The target is a kinesin heavy chain from Solanoideae, possibly a single domain of it. Its site is a helical surface where hydrophobic side chains lie among charged ones.

Target sequence: MQKELDNLKDILTFEKQNLEMAIYDCDKFSSLCNEKDAELKAALTEKRSLELRIPKLSSQGSKKTIPKELVDANNQVFEKIHEELKARSIFRTAEETKKRLLSEKSSLEEKIVELEKKSSESTAFFHQ

Starting minibinder, 64 residues: MTFEEKLDYYASKSPQLAEFVQYIKENGLEPKFSSDELEDLLEKLEDFPEFAEFIVEELRKRNS

Predicted starting complex, target first:
Amino acid sequence: MQKELDNLKDILTFEKQNLEMAIYDCDKFSSLCNEKDAELKAALTEKRSLELRIPKLSSQGSKKTIPKELVDANNQVFEKIHEELKARSIFRTAEETKKRLLSEKSSLEEKIVELEKKSSESTAFFHQ
Amino acid sequence: MTFEEKLDYYASKSPQLAEFVQYIKENGLEPKFSSDELEDLLEKLEDFPEFAEFIVEELRKRNS
Repeated sequence: MQKELDNLKDILTFEKQNLEMAIYDCDKFSSLCNEKDAELKAALTEKRSLELRIPKLSSQGSKKTIPKELVDANNQVFEKIHEELKARSIFRTAEETKKRLLSEKSSLEEKIVELEKKSSESTAFFHQ
Repeated sequence: MTFEEKLDYYASKSPQLAEFVQYIKENGLEPKFSSDELEDLLEKLEDFPEFAEFIVEELRKRNS
């Protein structure tokens, strides 16, 4: 019983360290998601601005010509969508890991409390 | 696998993507999407980041 309790406490210490890392990762990837969303919004704003100006420029050119600036802005929006989706996927994985580690830590803490109570009850019995 | 074949694959995997795939088939990838339509697309692609990558790779190829 004492060896089992010591081993569980060592495992708990390790799991607490892993949980601290998972919390840090979640905060980092949440910030990354916010950064990528700001970048997407900036790309959308640039594309809107070009959409308002470039119809006038296109009317001066060939009807087959799409201005390069509008093509580049459109492609940039798709790039930023992809970057944000990747950041969201990474963040979801980090959240799932944190949630699992919280559950495992709580379960281990309950087991340790139960064993400490049983050890205390056994000790009290032998002294009485 | 051709671009059109990949579009059909993603349309078969998600009703959410099928409307967007149909729009691409009718309009191409040219900058005819409004910025509002592109903003809404983020939410439709949430479970399909590989589709967004596929579109980006195609756009890069067309611009090289």

All structures and effects on binding described here come from computation rather than measurement. Each variant is built on, and compared with, the best design so far, called the template. Swaps always refer to the binder.

The first swap, p.Ser35Val, replaces a helix 4 serine resting against target Arg48. The prediction is essentially unchanged. Valine grazes target Leu44, and binder Asp36 loses its salt bridge to Arg48, so this pose seems to tolerate a small local rearrangement. The template keeps serine.

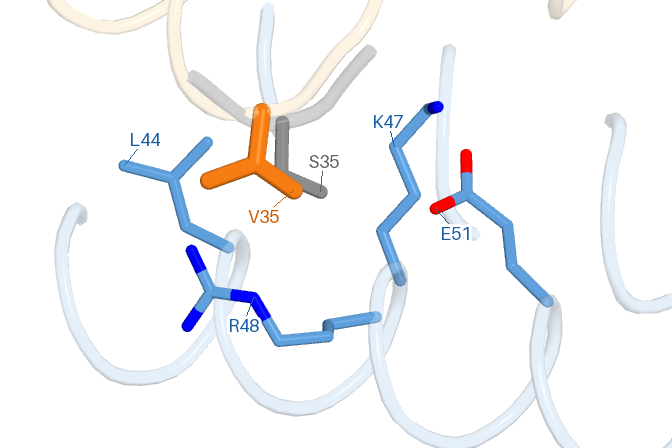
Close-up of p.Ser35Val, with the old side chain gray, the new one orange, and target Leu44, Lys47, Arg48 and Glu51 blue. Each close-up shows one of several predicted models, with close polar atoms joined by dashes; only those that persist from model to model count as bonds in the text.

Further along helix 4, p.Leu42Glu changes a leucine packed against target Glu84, Leu85 and Arg88. The variant scores far below the template. No reliable pose emerges, probably because a carboxylate is costly to bury where leucine made nonpolar contact.

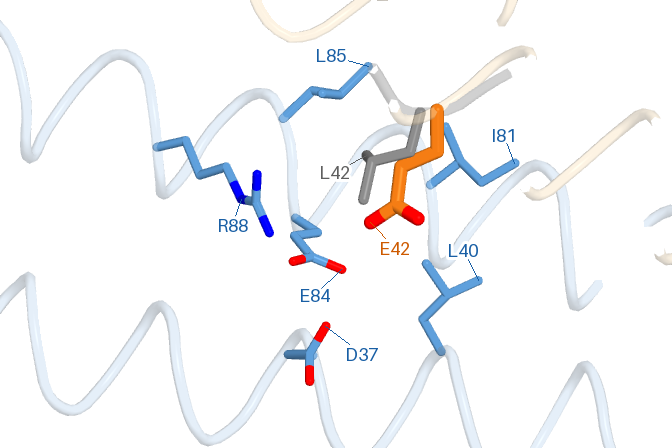
The p.Leu42Glu swap beside target Ile81, Glu84, Leu85 and Arg88.

In p.Phe20Asn/p.Glu46Trp, helix 2 gives up a ring touching target Phe78, and a loop gives up a glutamate paired with target Arg88 and Arg92. The pair comes out ahead in the prediction and becomes the template. Asn20 makes no lasting contact, while Trp46 lies against target Leu40, Glu84, Leu85 and Arg88. The pose shifts: helix 3 loses contacts with target Ile66 and Asn74, binder Val56 reaches target Ile81 and Leu85, and binder Pro49 meets Arg92. The broad indole plausibly anchors this arrangement, though neither swap is tested alone.

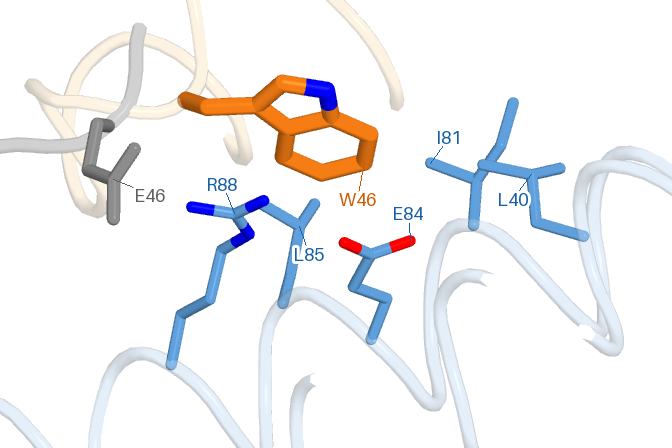
The p.Glu46Trp swap near target Leu40, Glu84, Leu85 and Arg88, with the old binder laid onto the new pose.

Next, p.Phe33Arg/p.Leu38Lys/p.Arg60His spans helices 3 to 5. The Phe33 backbone hydrogen-bonds to target Lys47, Leu38 brushes target Leu44, Val77 and Ile81, and Arg60 leans on target Phe78. The combination is computed to be strongly unfavorable, with no dependable placement. Lysine's charge facing a hydrophobic patch is one possible cause.

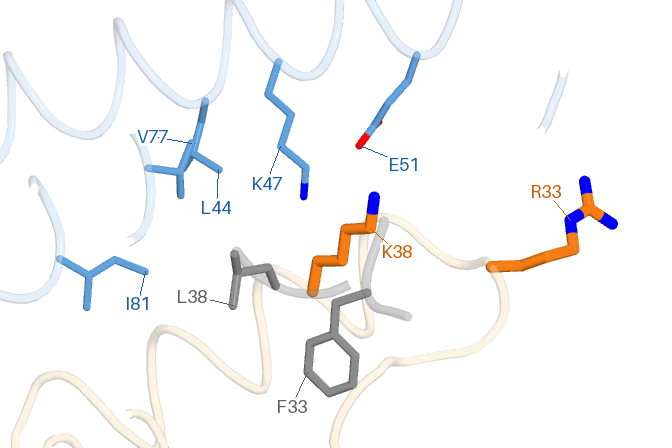
The p.Phe33Arg/p.Leu38Lys swaps, overlaid on the earlier pose, near target Leu44, Lys47, Val77 and Ile81.

The variant p.Ser35Tyr/p.Leu38Met alters that same lightly engaged leucine and Ser35, which now hydrogen-bonds to target Glu51 as well as touching Arg48. It falls far behind in the prediction, and its pose is uncertain. Tyrosine may be too large for serine's polar niche, although methionine could contribute.

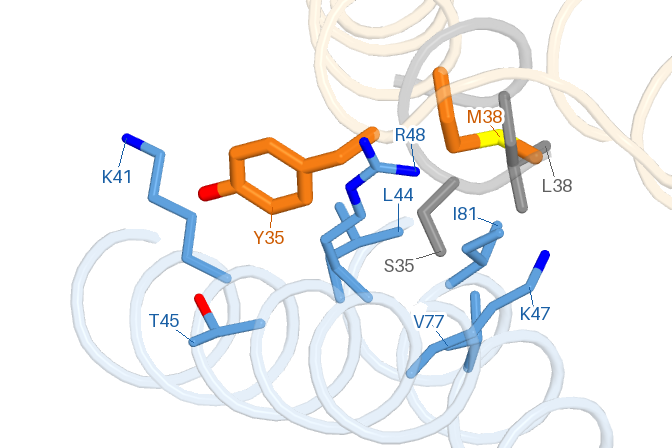
The p.Ser35Tyr/p.Leu38Met swaps with target Leu44, Arg48, Val77 and Ile81.

With p.Lys32Glu/p.Ser34Gly/p.Leu59Ile, the changes fall on a helix 3 lysine skimming target Ser59, a loop serine skimming target Lys47 and Glu51, and a helix 5 leucine against target Phe78. It scores about level with the template and is not adopted. Glu32 grazes target Ile66, while the other two keep their partners. Contacts gained and lost elsewhere may cancel.

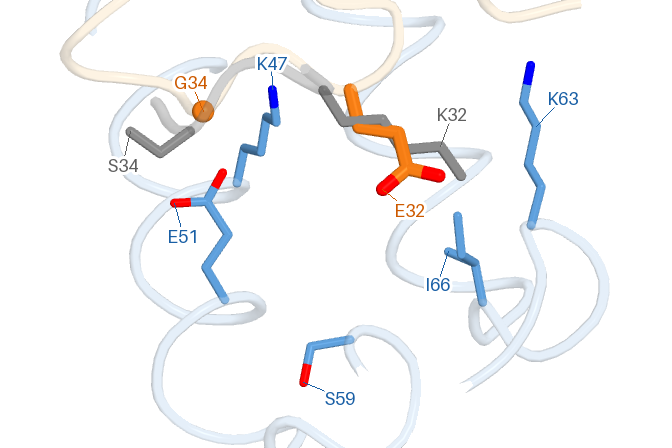
The p.Lys32Glu/p.Ser34Gly swaps near target Lys47, Glu51, Ser59 and Ile66.

In p.Ser35Tyr/p.Asp36Ala/p.Ala52Ile, the outgoing residues respectively hydrogen-bond to target Glu51, pair with Arg48 and lightly touch Leu85. The result scores far below the template and cannot be placed reliably. Removing two neighboring polar side chains from helix 4 is a likely explanation.

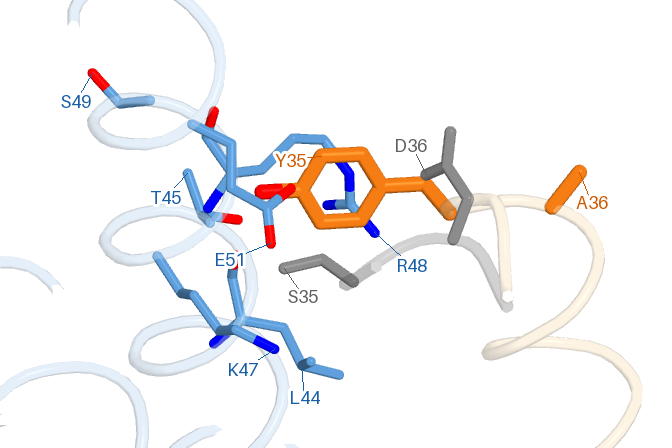
The p.Ser35Tyr/p.Asp36Ala swaps, overlaid on the earlier pose, by target Lys47, Arg48 and Glu51.

The swap p.Leu42Ala shortens the leucine that now sits against target Ile81. It is computed to be highly unfavorable. Alanine holds no steady contact, and new ones from binder Leu38 and Arg60 do not compensate. Taken with the glutamate result, this suggests that position 42 needs both reach and nonpolar character.

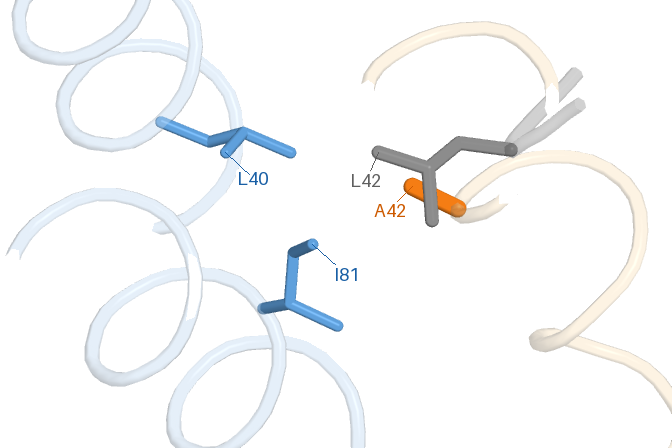
The p.Leu42Ala swap facing target Leu40 and Ile81.

In helix 5, p.Ala52Pro replaces an alanine just touching target Leu85. The variant comes out far behind in the prediction, without a trustworthy pose. Proline lacks the backbone hydrogen needed for helical bonding and may distort this segment.

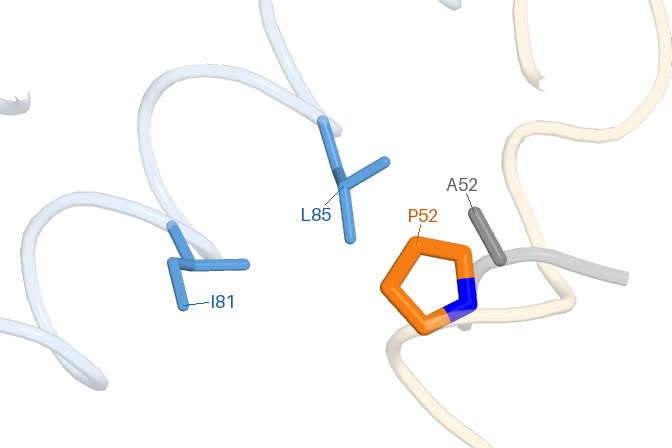
The p.Ala52Pro swap, overlaid on the earlier pose, beside target Ile81 and Leu85.

The pair p.Glu39Phe/p.Leu59Phe replaces a helix 4 glutamate, which touches target Leu44 and forms a salt bridge with Arg48, and the leucine on target Phe78. It scores far below the template. Phe39 contacts target Lys41 and Leu44, and Phe59 still meets Phe78. The lost charge pair may be responsible, or the added bulk at position 59.

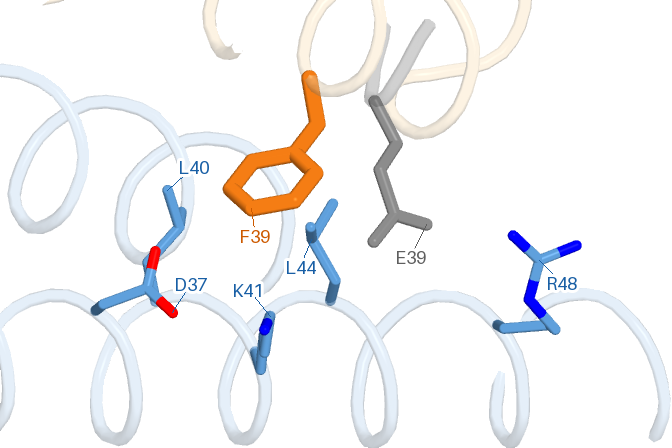
The p.Glu39Phe swap among target Lys41, Leu44 and Arg48.

The variant p.Phe33Asn/p.Ser35Asn/p.Glu39Trp changes residues bonded to target Lys47, Glu51 and Arg48, respectively. It is computed to be very unfavorable, and no convincing complex results. Again an aromatic ring displaces the acid at position 39, a plausible cause that is not isolated here.

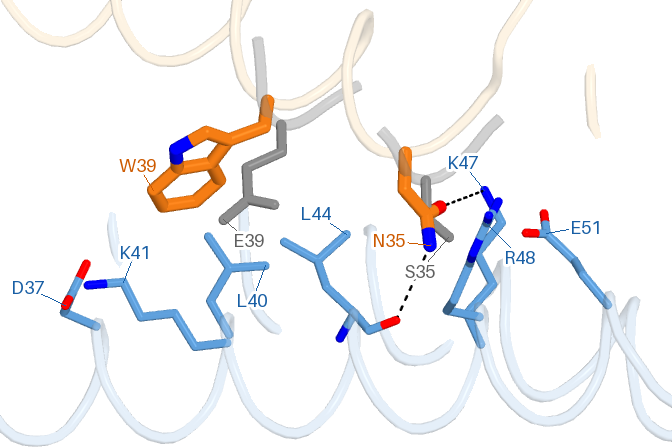
The p.Ser35Asn/p.Glu39Trp swaps with target Lys41, Leu44, Arg48 and Glu51.

In p.Glu39Asp/p.Leu42Ala/p.Leu59Met, the glutamate on target Leu44 and Arg48 changes along with the leucines on target Ile81 and Phe78. This one comes out behind in the prediction. Asp39 only brushes its partners, Ala42 grazes target Leu40 and Ile81, and Met59 stays on Phe78. The shortened side chains probably lack reach. New contacts from binder Pro31 and Leu38 may explain why the loss is milder than with p.Leu42Ala alone.

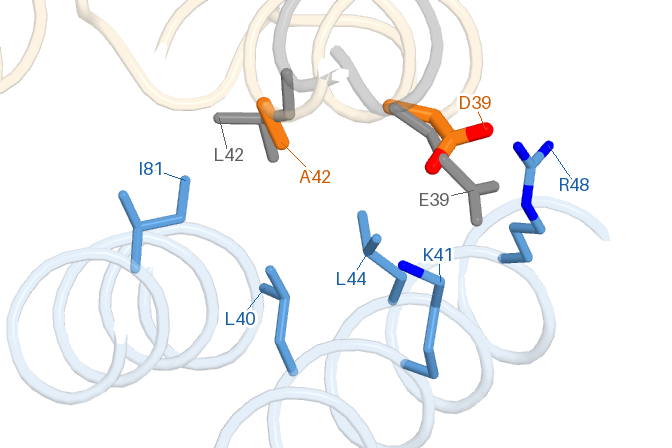
The p.Glu39Asp/p.Leu42Ala swaps near target Leu40, Leu44, Arg48 and Ile81.

Next, p.Asp36Glu/p.Glu53Gln lengthens the acid paired with target Arg48 and neutralizes a helix 5 residue lying against target Leu85. It scores far below the template. With no reliable pose, contacts cannot explain the drop, though salt-bridge geometry or the missing charge could matter.

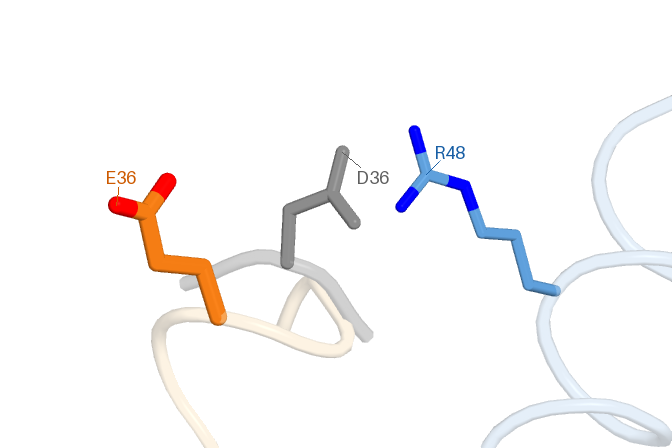
The p.Asp36Glu swap beside target Arg48.

On its own, p.Leu59Ile moves the branch point of a side chain resting on target Phe78. The swap is computed to be favorable and enters the template. Isoleucine keeps that contact, binder Leu38 joins it on Phe78, and binder Glu53 hydrogen-bonds to target His82, while binder Val56 leaves target Leu85. The new shape may seat helix 5 better, a benefit perhaps masked earlier by the accompanying swaps at 32 and 34.

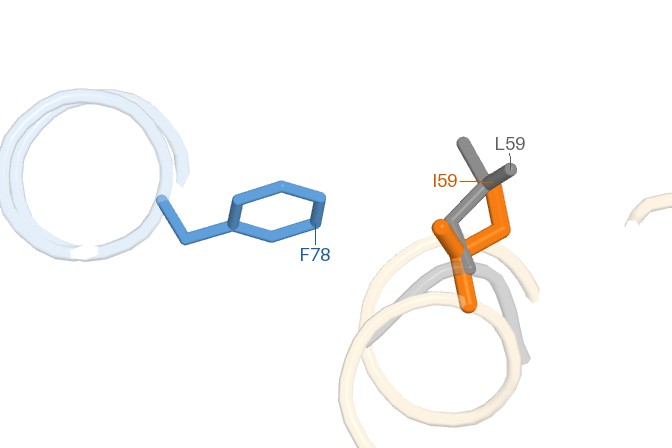
The p.Leu59Ile swap against target Phe78.

The variant p.Lys32Leu/p.Phe33Asn/p.Ala52Ile replaces a lysine with no stable partner, a phenylalanine touching target Ile66 and Asn74 and backbone-bonded to Lys47, and an alanine on target Leu85. It scores above the template, and all three swaps carry forward. Leu32 brushes Lys47, Asn33 retains the backbone bond, Ile52 rests on Leu85, and binder Glu39 gains contact with target Lys41. Isoleucine may cover Leu85 more fully, but the credit cannot be divided. Asn33 and Ile52 both appeared in unfavorable variants, which points suspicion toward their companions there.

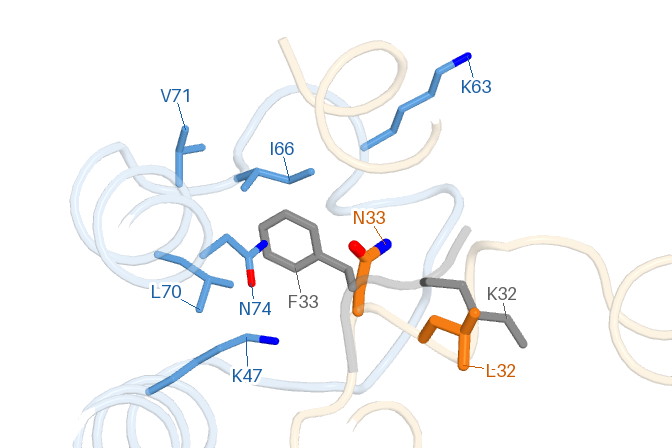
The p.Lys32Leu/p.Phe33Asn swaps near target Lys47, Ile66 and Asn74.

The swap p.Leu38Val trims a leucine in light contact with target Val77, Phe78 and Ile81. It lands far behind in the prediction. Valine settles against Phe78, but binder Glu39 loses its packing and salt bridge with target Lys41, and binder Trp46 parts from target Leu40. The shorter, beta-branched residue may reposition helix 4.

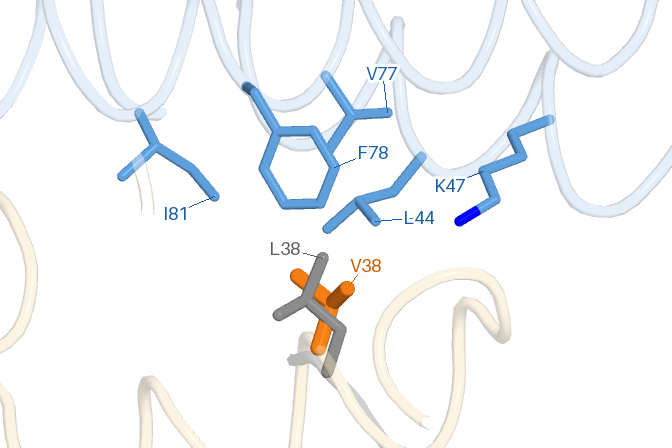
The p.Leu38Val swap facing target Val77, Phe78 and Ile81.

In helix 5, p.Arg60Ser replaces the arginine lying against target Phe78. The effect is computed to be about neutral, and the template keeps arginine. Serine also touches the ring, suggesting that neither length nor charge is essential here.

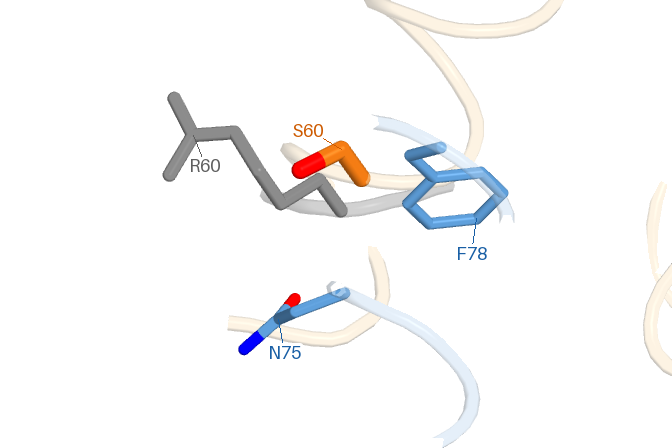
The p.Arg60Ser swap beside target Asn75 and Phe78.

The variant p.Leu32His/p.Leu38Phe/p.Arg60Tyr puts rings in place of a leucine grazing target Lys47, another grazing target Val77, Phe78 and Ile81, and the arginine on Phe78. It scores far below the template, with its placement unresolved. Crowding at position 38 is plausible, since every variant altering that leucine fares poorly, but the other swaps may share the blame.

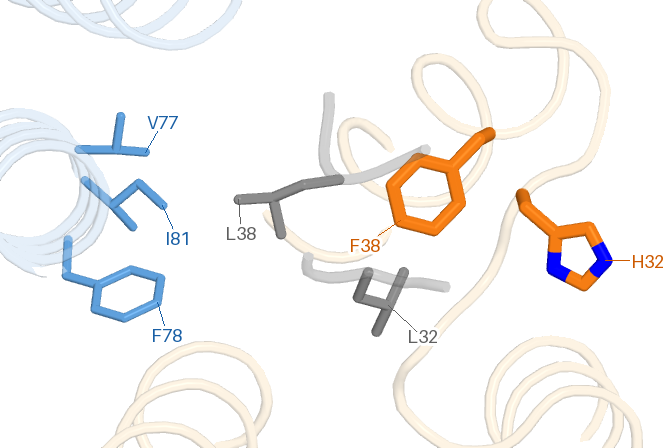
The p.Leu32His/p.Leu38Phe swaps, overlaid on the earlier pose, with target Val77, Phe78 and Ile81.

The best design overall carries p.Phe20Asn/p.Lys32Leu/p.Phe33Asn/p.Glu46Trp/p.Ala52Ile/p.Leu59Ile. It comes out far ahead of the start in the prediction, with a confidently modelled interface.

Final sequence: MTFEEKLDYYASKSPQLAENVQYIKENGLEPLNSSDELEDLLEKLWDFPEFIEFIVEEIRKRNS

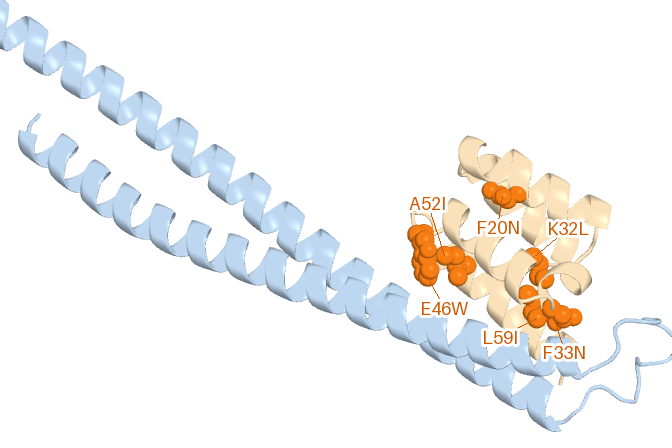
The whole final complex, with the target pale blue, the binder pale orange, and side chains that differ from the start as orange spheres.

For this target, the predictions favor a binder that covers a hydrophobic strip with well-sized nonpolar side chains: Leu42 on target Ile81, Trp46 across target Leu40, Glu84, Leu85 and Arg88, Ile52 on target Leu85, and Val56 and Ile59 on target Phe78. Leucine is preferred at binder position 38 despite its light contacts. Single swaps support the choices at 38, 42 and 59; the others rest on combined swaps or modelled contacts.

Beside that strip, the favored designs keep polar partners: binder Asp36 and Glu39 for target Arg48, Glu39 also for target Lys41, a small Ser35 for target Glu51, and Glu53 for target His82. Binder position 33 bonds to target Lys47 through its backbone and, like position 60, allows some variety. The predictions argue against a charged or shortened side chain at 42, valine at 38 and proline at 52 and, less certainly, against bulk at 35 or replacing the acids at 36, 39 and 53.